An antibody Fv against a DUF4248 protein

The starting design is an antibody Fv that sets its three heavy-chain CDR loops against the helices and connecting loops of a DUF4248 domain-containing protein from Cyclobacteriaceae. Every structure and outcome here is computed, and none is measured in an experiment.

Target: MAKRERSVIYAKDIMKITGRSKTYAYGLLKKIKAFFSKDNHQLVTIDEYARFHGIPVEKVMEYL

Starting design: VH: QVQLVQSGAEVKKPGASVKVSCKASGYTFMMYKINWVRQAPGQGLEWMGEINPQFDYSYYDEKFQGRVTMTRDTSISTAYMELSRLRSDDTAVYYCARSDLGSGISLPYWGQGTTVTVSS VL: DIQMTQSPSFLSASVGDRVTITCRASQSISNFLAWYQQKPEKAPKRLIYKASSLQSGVPSRFSGSGSGTEFTLTISSLQPEDFATYYCQQLNNYPHTFGQGTKLEIK

A model of the two together, with the target as the first chain:
Amino acid sequence: MAKRERSVIYAKDIMKITGRSKTYAYGLLKKIKAFFSKDNHQLVTIDEYARFHGIPVEKVMEYL
Amino acid sequence: QVQLVQSGAEVKKPGASVKVSCKASGYTFMMYKINWVRQAPGQGLEWMGEINPQFDYSYYDEKFQGRVTMTRDTSISTAYMELSRLRSDDTAVYYCARSDLGSGISLPYWGQGTTVTVSS
Amino acid sequence: DIQMTQSPSFLSASVGDRVTITCRASQSISNFLAWYQQKPEKAPKRLIYKASSLQSGVPSRFSGSGSGTEFTLTISSLQPEDFATYYCQQLNNYPHTFGQGTKLEIK
């Protein structure tokens, strides 16, 4: 298995993936954290982002 | 307001294919998944699959795997479902439905349905 | 696949009655369950999502409860317009299976 070089998704990544604003990206991160019962200080992983959207991690990585 | 408008009724012979369209408006098409659900006459709802238009990624129910293709054209905010090698038991109303944000939330918005009749 | 079994399949009740429809999942689906109402020749309409959250615009006489494998839809005081077929749907695992439906008739 190839080792993944990054594990976290940030607002700027969401802006790149979606073409949407920074405000949208922070809002989405907040919803994903709530979905996984995380608090606002915790980070969102690429795995969690992919699971939230119902897609393989490999598909998310194509944008990053 | 969110609206999903589907293509018109189709009559097909066994062995043919059908492609149903679902034109979305009133929201950002790329942000929400489109589900396809069918209902044979007098029967219940049957989930066929979904497409994530942002990632162009689809899940299909195994019973349709190999016969169904779900696609989208982001330039016109339209999703498509194509079912091949039609049989008489594919006669049904085919619905598109938009998801909520996030997997597992369900389907708040539905198209009007497209009747597909498969007869000899 | 997760099998969803609704009971009863058919229900007849009077205006004003309290009606309960149940849905059982073949394995735990946490709270990833929705309820839909469908009237003849119409698309389904979402009533409840995440087991107990009421869709905006749905009358408060509708409520949902349950988690894990057992879920209920309750209509606290049945109205004439509630004549319809009701479906549950699980959304915990692909494929996102529906129950077989419950046809509710008003006496």
């Amino acid at each position: 298995m190839a080792k993944r070089e990054r594990s976290v998704i940030y607002a700027k990544d969401i802006m790149k993936i979606t073409g949407r604003s920074k405000t949208y990206a922070y809002g989405l991160l907040k919803k994903i954290k709530a979905f996984f019962s995380k608090d606002n200080h915790q980070l969102v992983t690429i795995d969690e982002y992919a699971r939230f959207h119902g897609i393989p991690v490999e598909k998310v990585m194509e944008y990053l | 307001q969110v609206q999903l408008v589907q293509s018109g009724a189709e009559v097909k012979k066994p062995g043919a294919s059908v492609k149903v369209s679902c034109k979305a408006s009133g929201y950002t098409f790329m942000m929400y998944k489109i589900n396809w659900v069918r209902q044979a006459p007098g029967q219940g709802l049957e989930w066929m699959g979904e497409i994530n238009p942002q990632f162009d990624y689809s899940y299909y129910d195994e019973k349709f795997q190999g016969r169904v293709t779900m696609t989208r054209d982001t330039s016109i905010s339209t999703a498509y479902m194509e079912l091949s090698r039609l049989r008489s038991d594919d006669t049904a109303v085919y619905y598109c439905a938009r998801s909520d944000l996030g997997s597992g939330i369900s389907l708040p918005y539905w198209g009007q349905g497209t009747t597909v009749t498969v007869s000899s | 696949d997760i099998q969803m079994t609704q009971s009863p399949s058919f229900l007849s009740a009077s205006v004003g009655d309290r009606v309960t429809i149940t849905c059982r999942a073949s394995q735990s689906i946490s709270n990833f369950l929705a309820w839909y109402q469908q009237k003849p020749e119409k698309a389904p309409k979402r009533l409840i999502y995440k087991a107990s959250s009421l869709q905006s615009g749905v009358p408060s006489r509708f409520s949902g409860s349950g988690s894990g494998t057992e879920f209920t839809l309750t209509i606290s005081s049945l109205q004439p317009e509630d004549f319809a077929t009701y479906y549950c749907q699980q959304l915990n695992n692909y494929p996102h299976t529906f129950g077989q439906g419950t046809k509710l008739e008003i006496k």

Residues are numbered sequentially along each chain. In CDR-H2, heavy Phe55 nestles among target residues including Ile17, His53, Ile55 and Tyr63, with heavy Asn52, Gln54 and Tyr57 making contacts nearby. In CDR-H1, heavy Met31 rests on target Tyr24, while in CDR-H3, heavy Leu101 lies against target Lys31 and Phe52. Each mutant is built on the running best and compared with it.

What does heavy Met31Ile do in CDR-H1? Prediction: it ranks better and becomes the running best. Both side chains rest on target Tyr24, so the contacts do not explain the gain.

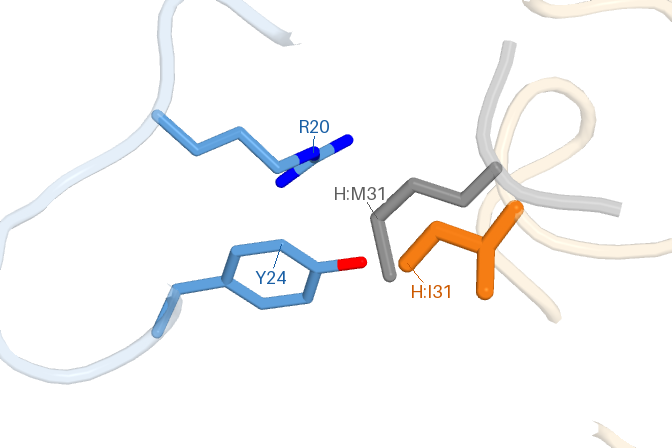
Heavy Met31Ile near target Arg20 and Tyr24, with the old side chain gray, the new one orange and the target blue. Dashes in these pictures mark polar contacts in a single prediction; some don't hold up in repeat predictions, and the text doesn't count them.

How does heavy Leu101Tyr fare in CDR-H3? Prediction: it ranks worse, so leucine stays. Leucine touches target Lys31 and Phe52, whereas tyrosine keeps only Phe52. A branched aliphatic group may fit here better than a broad ring.

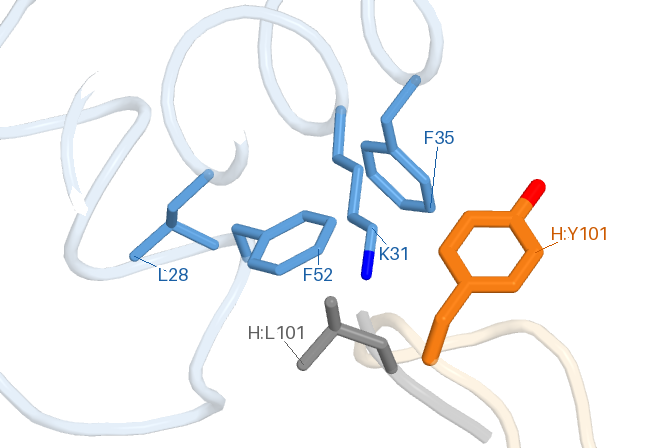
Heavy Leu101Tyr with target Leu28, Lys31, Phe35 and Phe52.

What about heavy Ile105Gly, further along that loop? Prediction: it outperforms in silico and is kept. Isoleucine leans on target Phe35, which glycine only grazes. However, heavy Lys33 gains a hydrogen bond to the target Phe52 backbone and contact with target His53, and light Phe32 meets target Arg51. Heavy Asn52 and Gln54 lose some contacts. Removing the side chain may let the Fv settle differently.

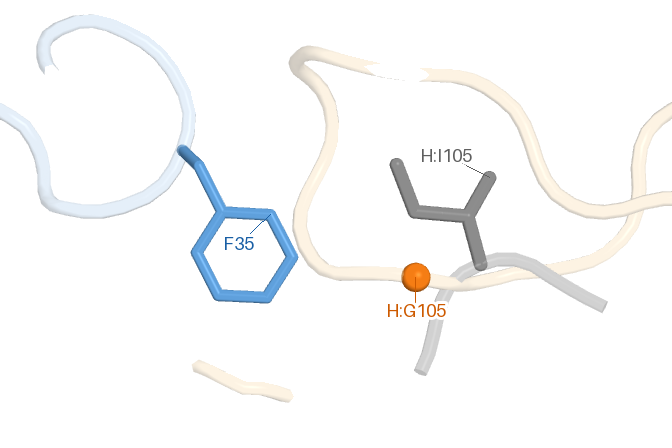
Heavy Ile105Gly beside target Phe35.

What follows from heavy Phe55Val/Tyr57Gln in CDR-H2? Prediction: the pair ranks far worse and is dropped. The two rings cover a largely hydrophobic patch including target Ile17, Ile55, Pro56 and Tyr63, and the mutant cannot be placed reliably. Lost packing is a plausible cause, though neither substitution is isolated.

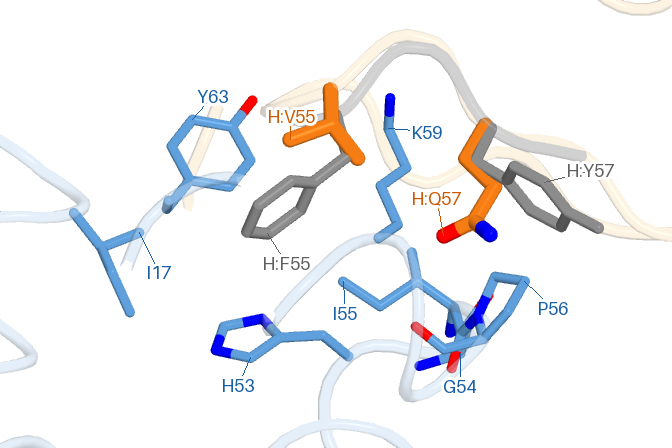
Heavy Phe55Val/Tyr57Gln overlaid on the earlier pose, near target Ile17, Ile55, Pro56 and Tyr63.

Next door, how does heavy Gln54Glu compare? Prediction: it ranks about the same, and glutamine stays. Both residues merely brush the surface around target Thr18, Tyr24 and His53. Glutamate also approaches target Arg20 but forms no salt bridge.

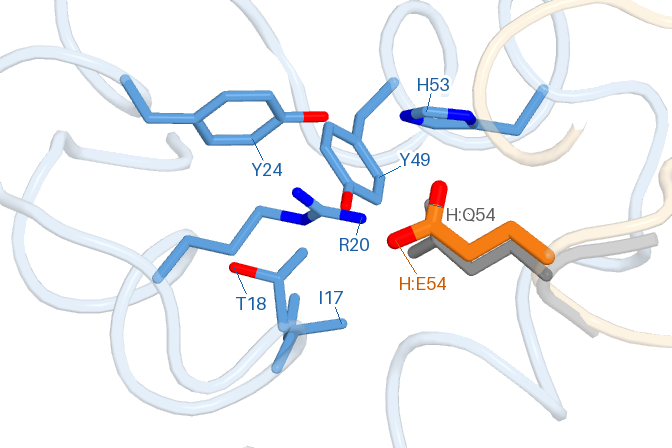
Heavy Gln54Glu with target Thr18, Arg20, Tyr24 and His53.

What happens with heavy Phe55Lys/Leu101Phe? Prediction: the effect is strongly negative, and neither is kept. No dependable binding pose emerges. A charge replaces the ring beside target Ile17 and Ile55, while a ring replaces the leucine against target Lys31 and Phe52. Either could contribute.

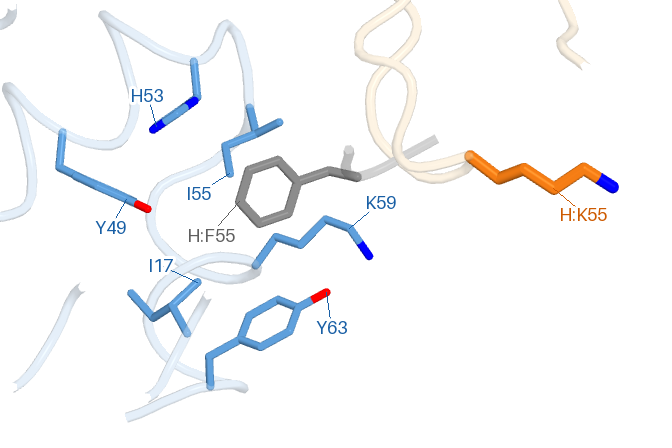
Heavy Phe55Lys overlaid on the earlier pose, near target Ile17, His53, Ile55 and Tyr63.

And heavy Lys33Tyr/Asn52Ala, spanning CDR-H1 and CDR-H2? Prediction: it underperforms badly in silico and is set aside. The original residues hydrogen-bond to the backbones of target Phe52 and His53, respectively. The mutant's placement is uncertain, but alanine's side chain cannot make such a bond, and tyrosine has a very different shape from lysine.

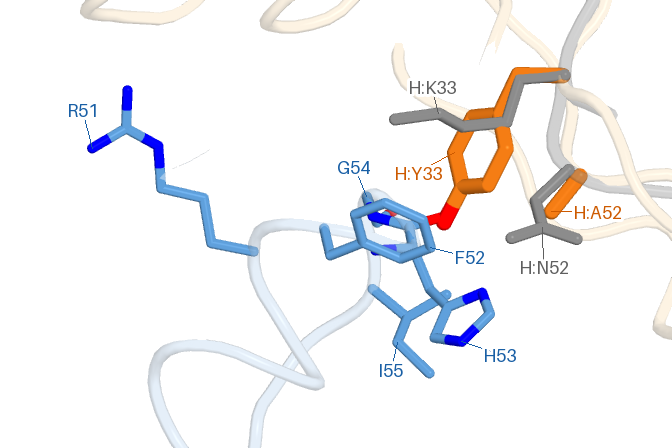
Heavy Lys33Tyr/Asn52Ala overlaid on the earlier pose, along target Arg51 to Ile55.

What does light Leu91Tyr do in CDR-L3? Prediction: it ranks far worse, so leucine remains. Leucine bonds to target Arg51 through its backbone, which tyrosine could also do in principle, yet the mutant has no reliable pose. The contacts leave this unexplained, though extra bulk might disturb the loop.

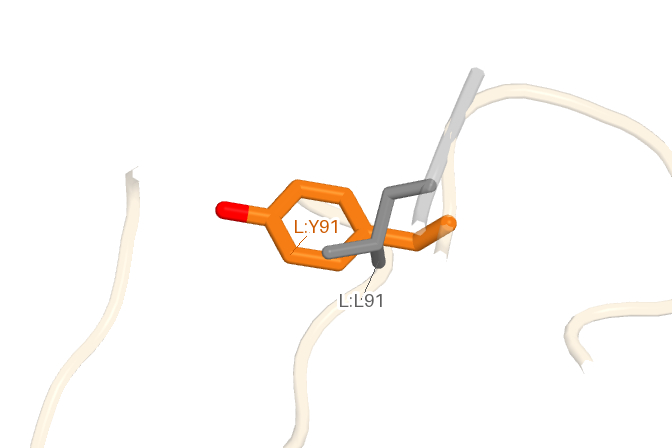
Light Leu91Tyr, with no target residue near enough to show.

How does heavy Gly105Ala compare? Prediction: it is expected to bind more weakly, and glycine stays. Alanine makes no lasting target contact. Heavy Lys33 loses its hold on target Phe52 and His53, and heavy Leu101 leaves target Lys31, although new contacts form with target Arg20 and Ile55. Even a methyl group seems to shift the fit.

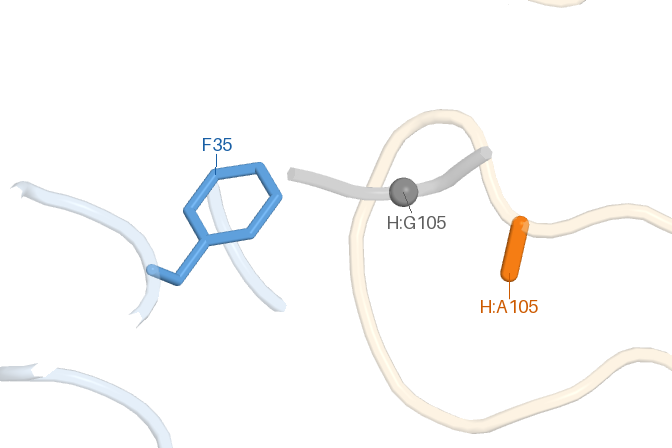
Heavy Gly105Ala beside target Phe35.

What about heavy Lys33Ile? Prediction: the effect is strongly negative, and lysine is retained. The complex can no longer be modelled with confidence. Isoleucine cannot replace lysine's hydrogen bond to the target Phe52 backbone, suggesting that a long donor side chain matters here.

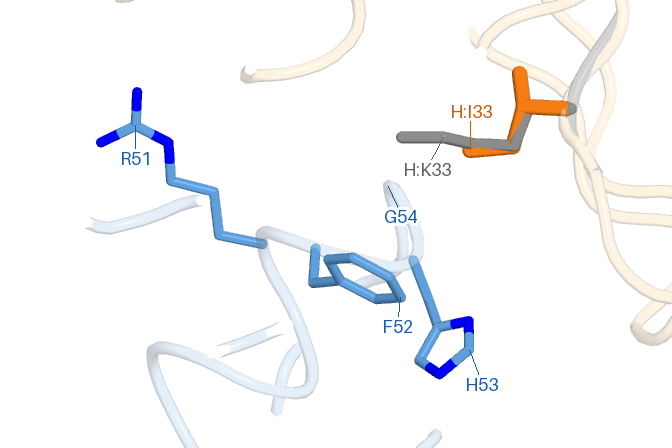
Heavy Lys33Ile overlaid on the earlier pose, along target Arg51 to Gly54.

What comes of heavy Met30Asp/Tyr59His? Prediction: the pair is expected to bind more tightly and becomes the running best. In CDR-H1, a methionine with no stable partner gives way to an aspartate that forms a salt bridge with target Arg20. In CDR-H2, histidine hydrogen-bonds to the backbone of target Gly54, where tyrosine simply rested. Heavy Lys33 loses contact with target His53. Either new polar link could account for the gain.

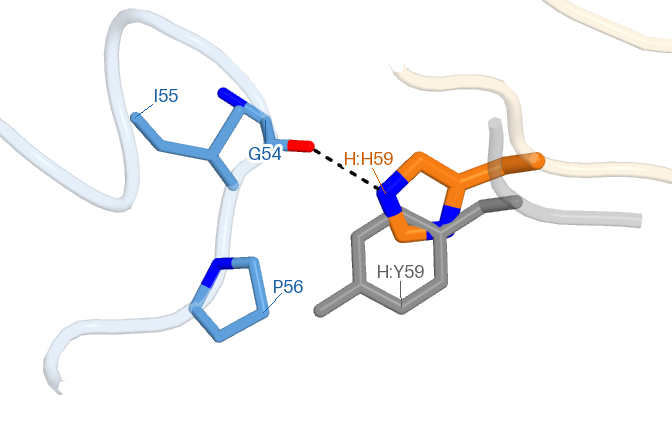
Heavy Tyr59His with target Gly54, Ile55 and Pro56.

How does heavy Thr28Trp/Gly105Phe fare? Prediction: it ranks far worse and is dropped. Both rings add contact: tryptophan in CDR-H1 with target Arg20 and Tyr24, and phenylalanine with target Phe35 and Phe52. But light Lys50 loses its hydrogen bonds to target Ala34 and Ser37, so the added bulk may displace the light chain.

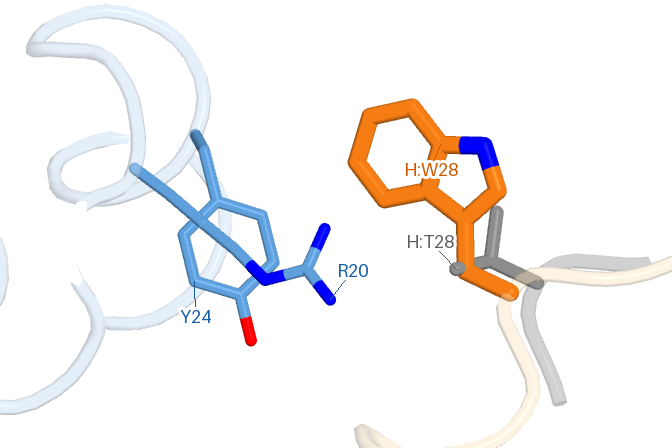
Heavy Thr28Trp with target Arg20 and Tyr24.

What does heavy Phe55Asp do? Prediction: it underperforms by a wide margin in silico, and phenylalanine stays. The ring contacts target Ile17, His53, Ile55, Lys59 and Tyr63, while the aspartate mutant finds no convincing pose. A short, charged group is probably a poor match for this mostly nonpolar surface.

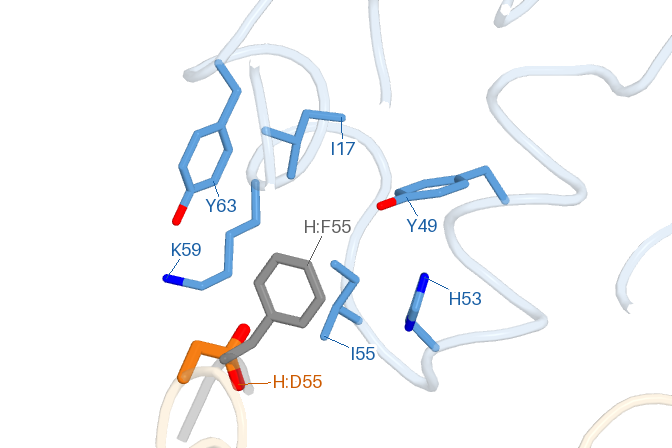
Heavy Phe55Asp overlaid on the earlier pose, near target Ile17, Ile55, Lys59 and Tyr63.

And heavy Ile31Asp/His59Asn? Prediction: the effect is positive, and both carry forward. Heavy position 31 trades packing against target Tyr24 for a salt bridge with target Arg20, which heavy Asp30 gives up. Asparagine preserves the bond to the target Gly54 backbone, and heavy Lys33 and Asn52 gain contacts with target His53. The acid may be better placed at 31, but the two effects cannot be separated.

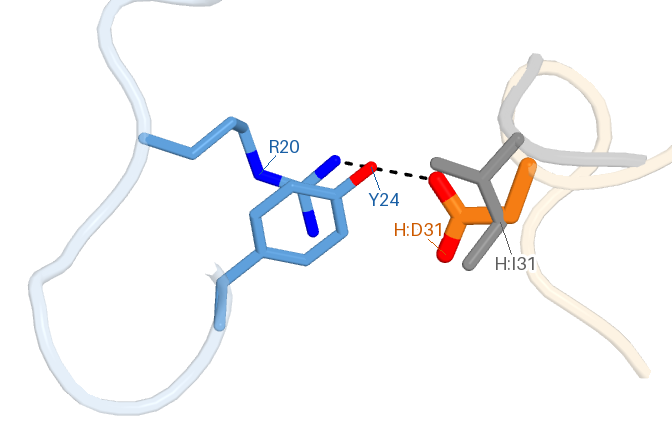
Heavy Ile31Asp with target Arg20 and Tyr24.

What happens with heavy Leu101Phe/light Leu91Trp? Prediction: it ranks worse, and both leucines stay. Phenylalanine loses target Lys31 and only skims target Phe52, while tryptophan swaps a faint contact with target Arg51 for one with Phe35. Hydrogen bonds to target Phe35, Ser37 and His53 also disappear, perhaps because the larger rings nudge neighbouring loops.

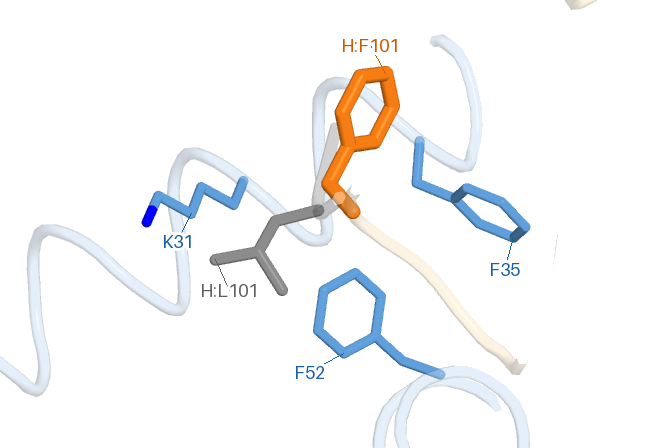
Heavy Leu101Phe with target Lys31, Phe35 and Phe52.

How does heavy Leu101Tyr/Gly104Ala compare? Prediction: it is expected to bind more weakly and is not kept. Tyrosine reaches both target Lys31 and Phe52 this time, and alanine, like glycine, grazes target Phe35. However, the backbone hydrogen bond between heavy Gly102 and target Phe35 is lost. Tyrosine alone was unfavorable earlier, so alanine's share is unclear.

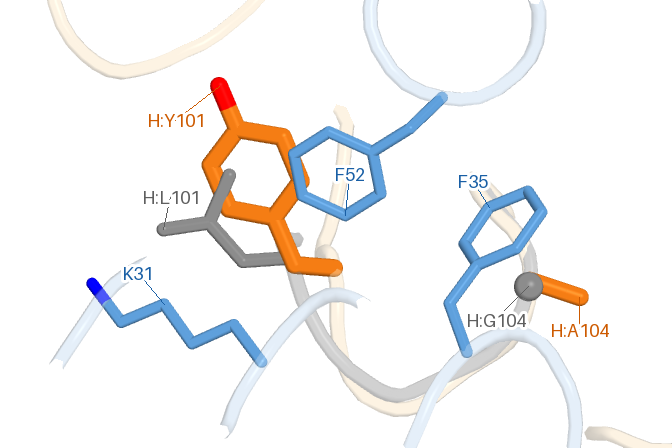
Heavy Leu101Tyr/Gly104Ala with target Lys31, Phe35 and Phe52.

What about heavy Phe55Ile/light Tyr94Phe? Prediction: it ranks far worse and is dropped. Either ring at light position 94 in CDR-L3 rests on target Gly54, but the new isoleucine keeps only target Ile55 from heavy Phe55's broad patch. The salt bridge to target Arg20 and hydrogen bonds to target His53 and Phe35 also go. The contacts point toward the heavy substitution, though it is not tested alone.

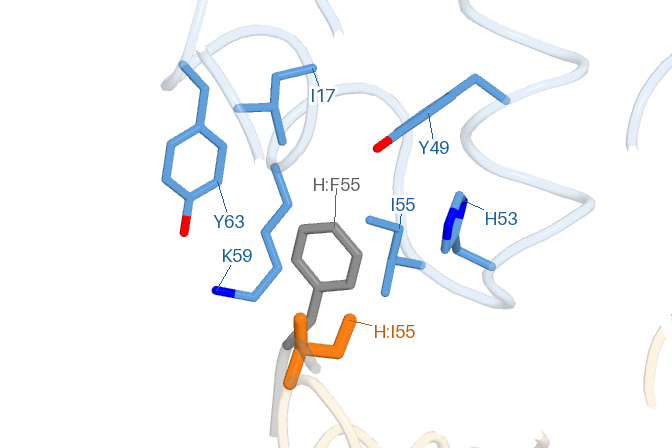
Heavy Phe55Ile with target Ile17, His53, Ile55 and Tyr63.

The overall best design carries heavy Met30Asp/Met31Asp/Tyr59Asn/Ile105Gly relative to the start. It ranks far better than the starting design, and its interface is predicted with confidence.

Final design: VH: QVQLVQSGAEVKKPGASVKVSCKASGYTFDDYKINWVRQAPGQGLEWMGEINPQFDYSNYDEKFQGRVTMTRDTSISTAYMELSRLRSDDTAVYYCARSDLGSGGSLPYWGQGTTVTVSS VL: DIQMTQSPSFLSASVGDRVTITCRASQSISNFLAWYQQKPEKAPKRLIYKASSLQSGVPSRFSGSGSGTEFTLTISSLQPEDFATYYCQQLNNYPHTFGQGTKLEIK

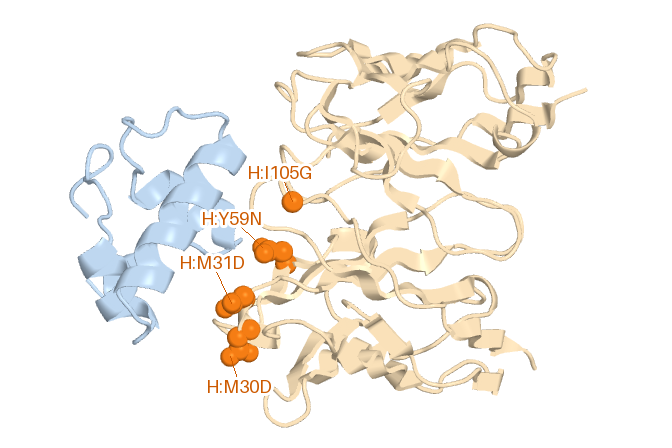
The whole final complex, with the target pale blue, the binder pale orange and side chains that differ from the start as orange spheres.

For this target, the predictions favor a hydrophobic anchor supported by polar contacts. Heavy Phe55 covers the patch around target Ile17, Ile55 and Tyr63, with heavy Tyr57 alongside, and heavy Leu101 suits target Lys31 and Phe52. Hydrogen-bonding side chains at heavy Lys33, Asn52 and Asn59 follow the target backbone from Phe52 to Gly54, while an acid in CDR-H1, here heavy Asp31, pairs with target Arg20. Glycine is preferred at heavy 105, and light Phe32, Lys50 and Tyr94 complete the interface.

The predictions argue against replacing heavy Phe55 or Lys33, adding a side chain at heavy 105, or putting aromatic rings at heavy 101 or light 91. Extra contact from a larger residue is worth weighing against the hydrogen bonds it may cost elsewhere.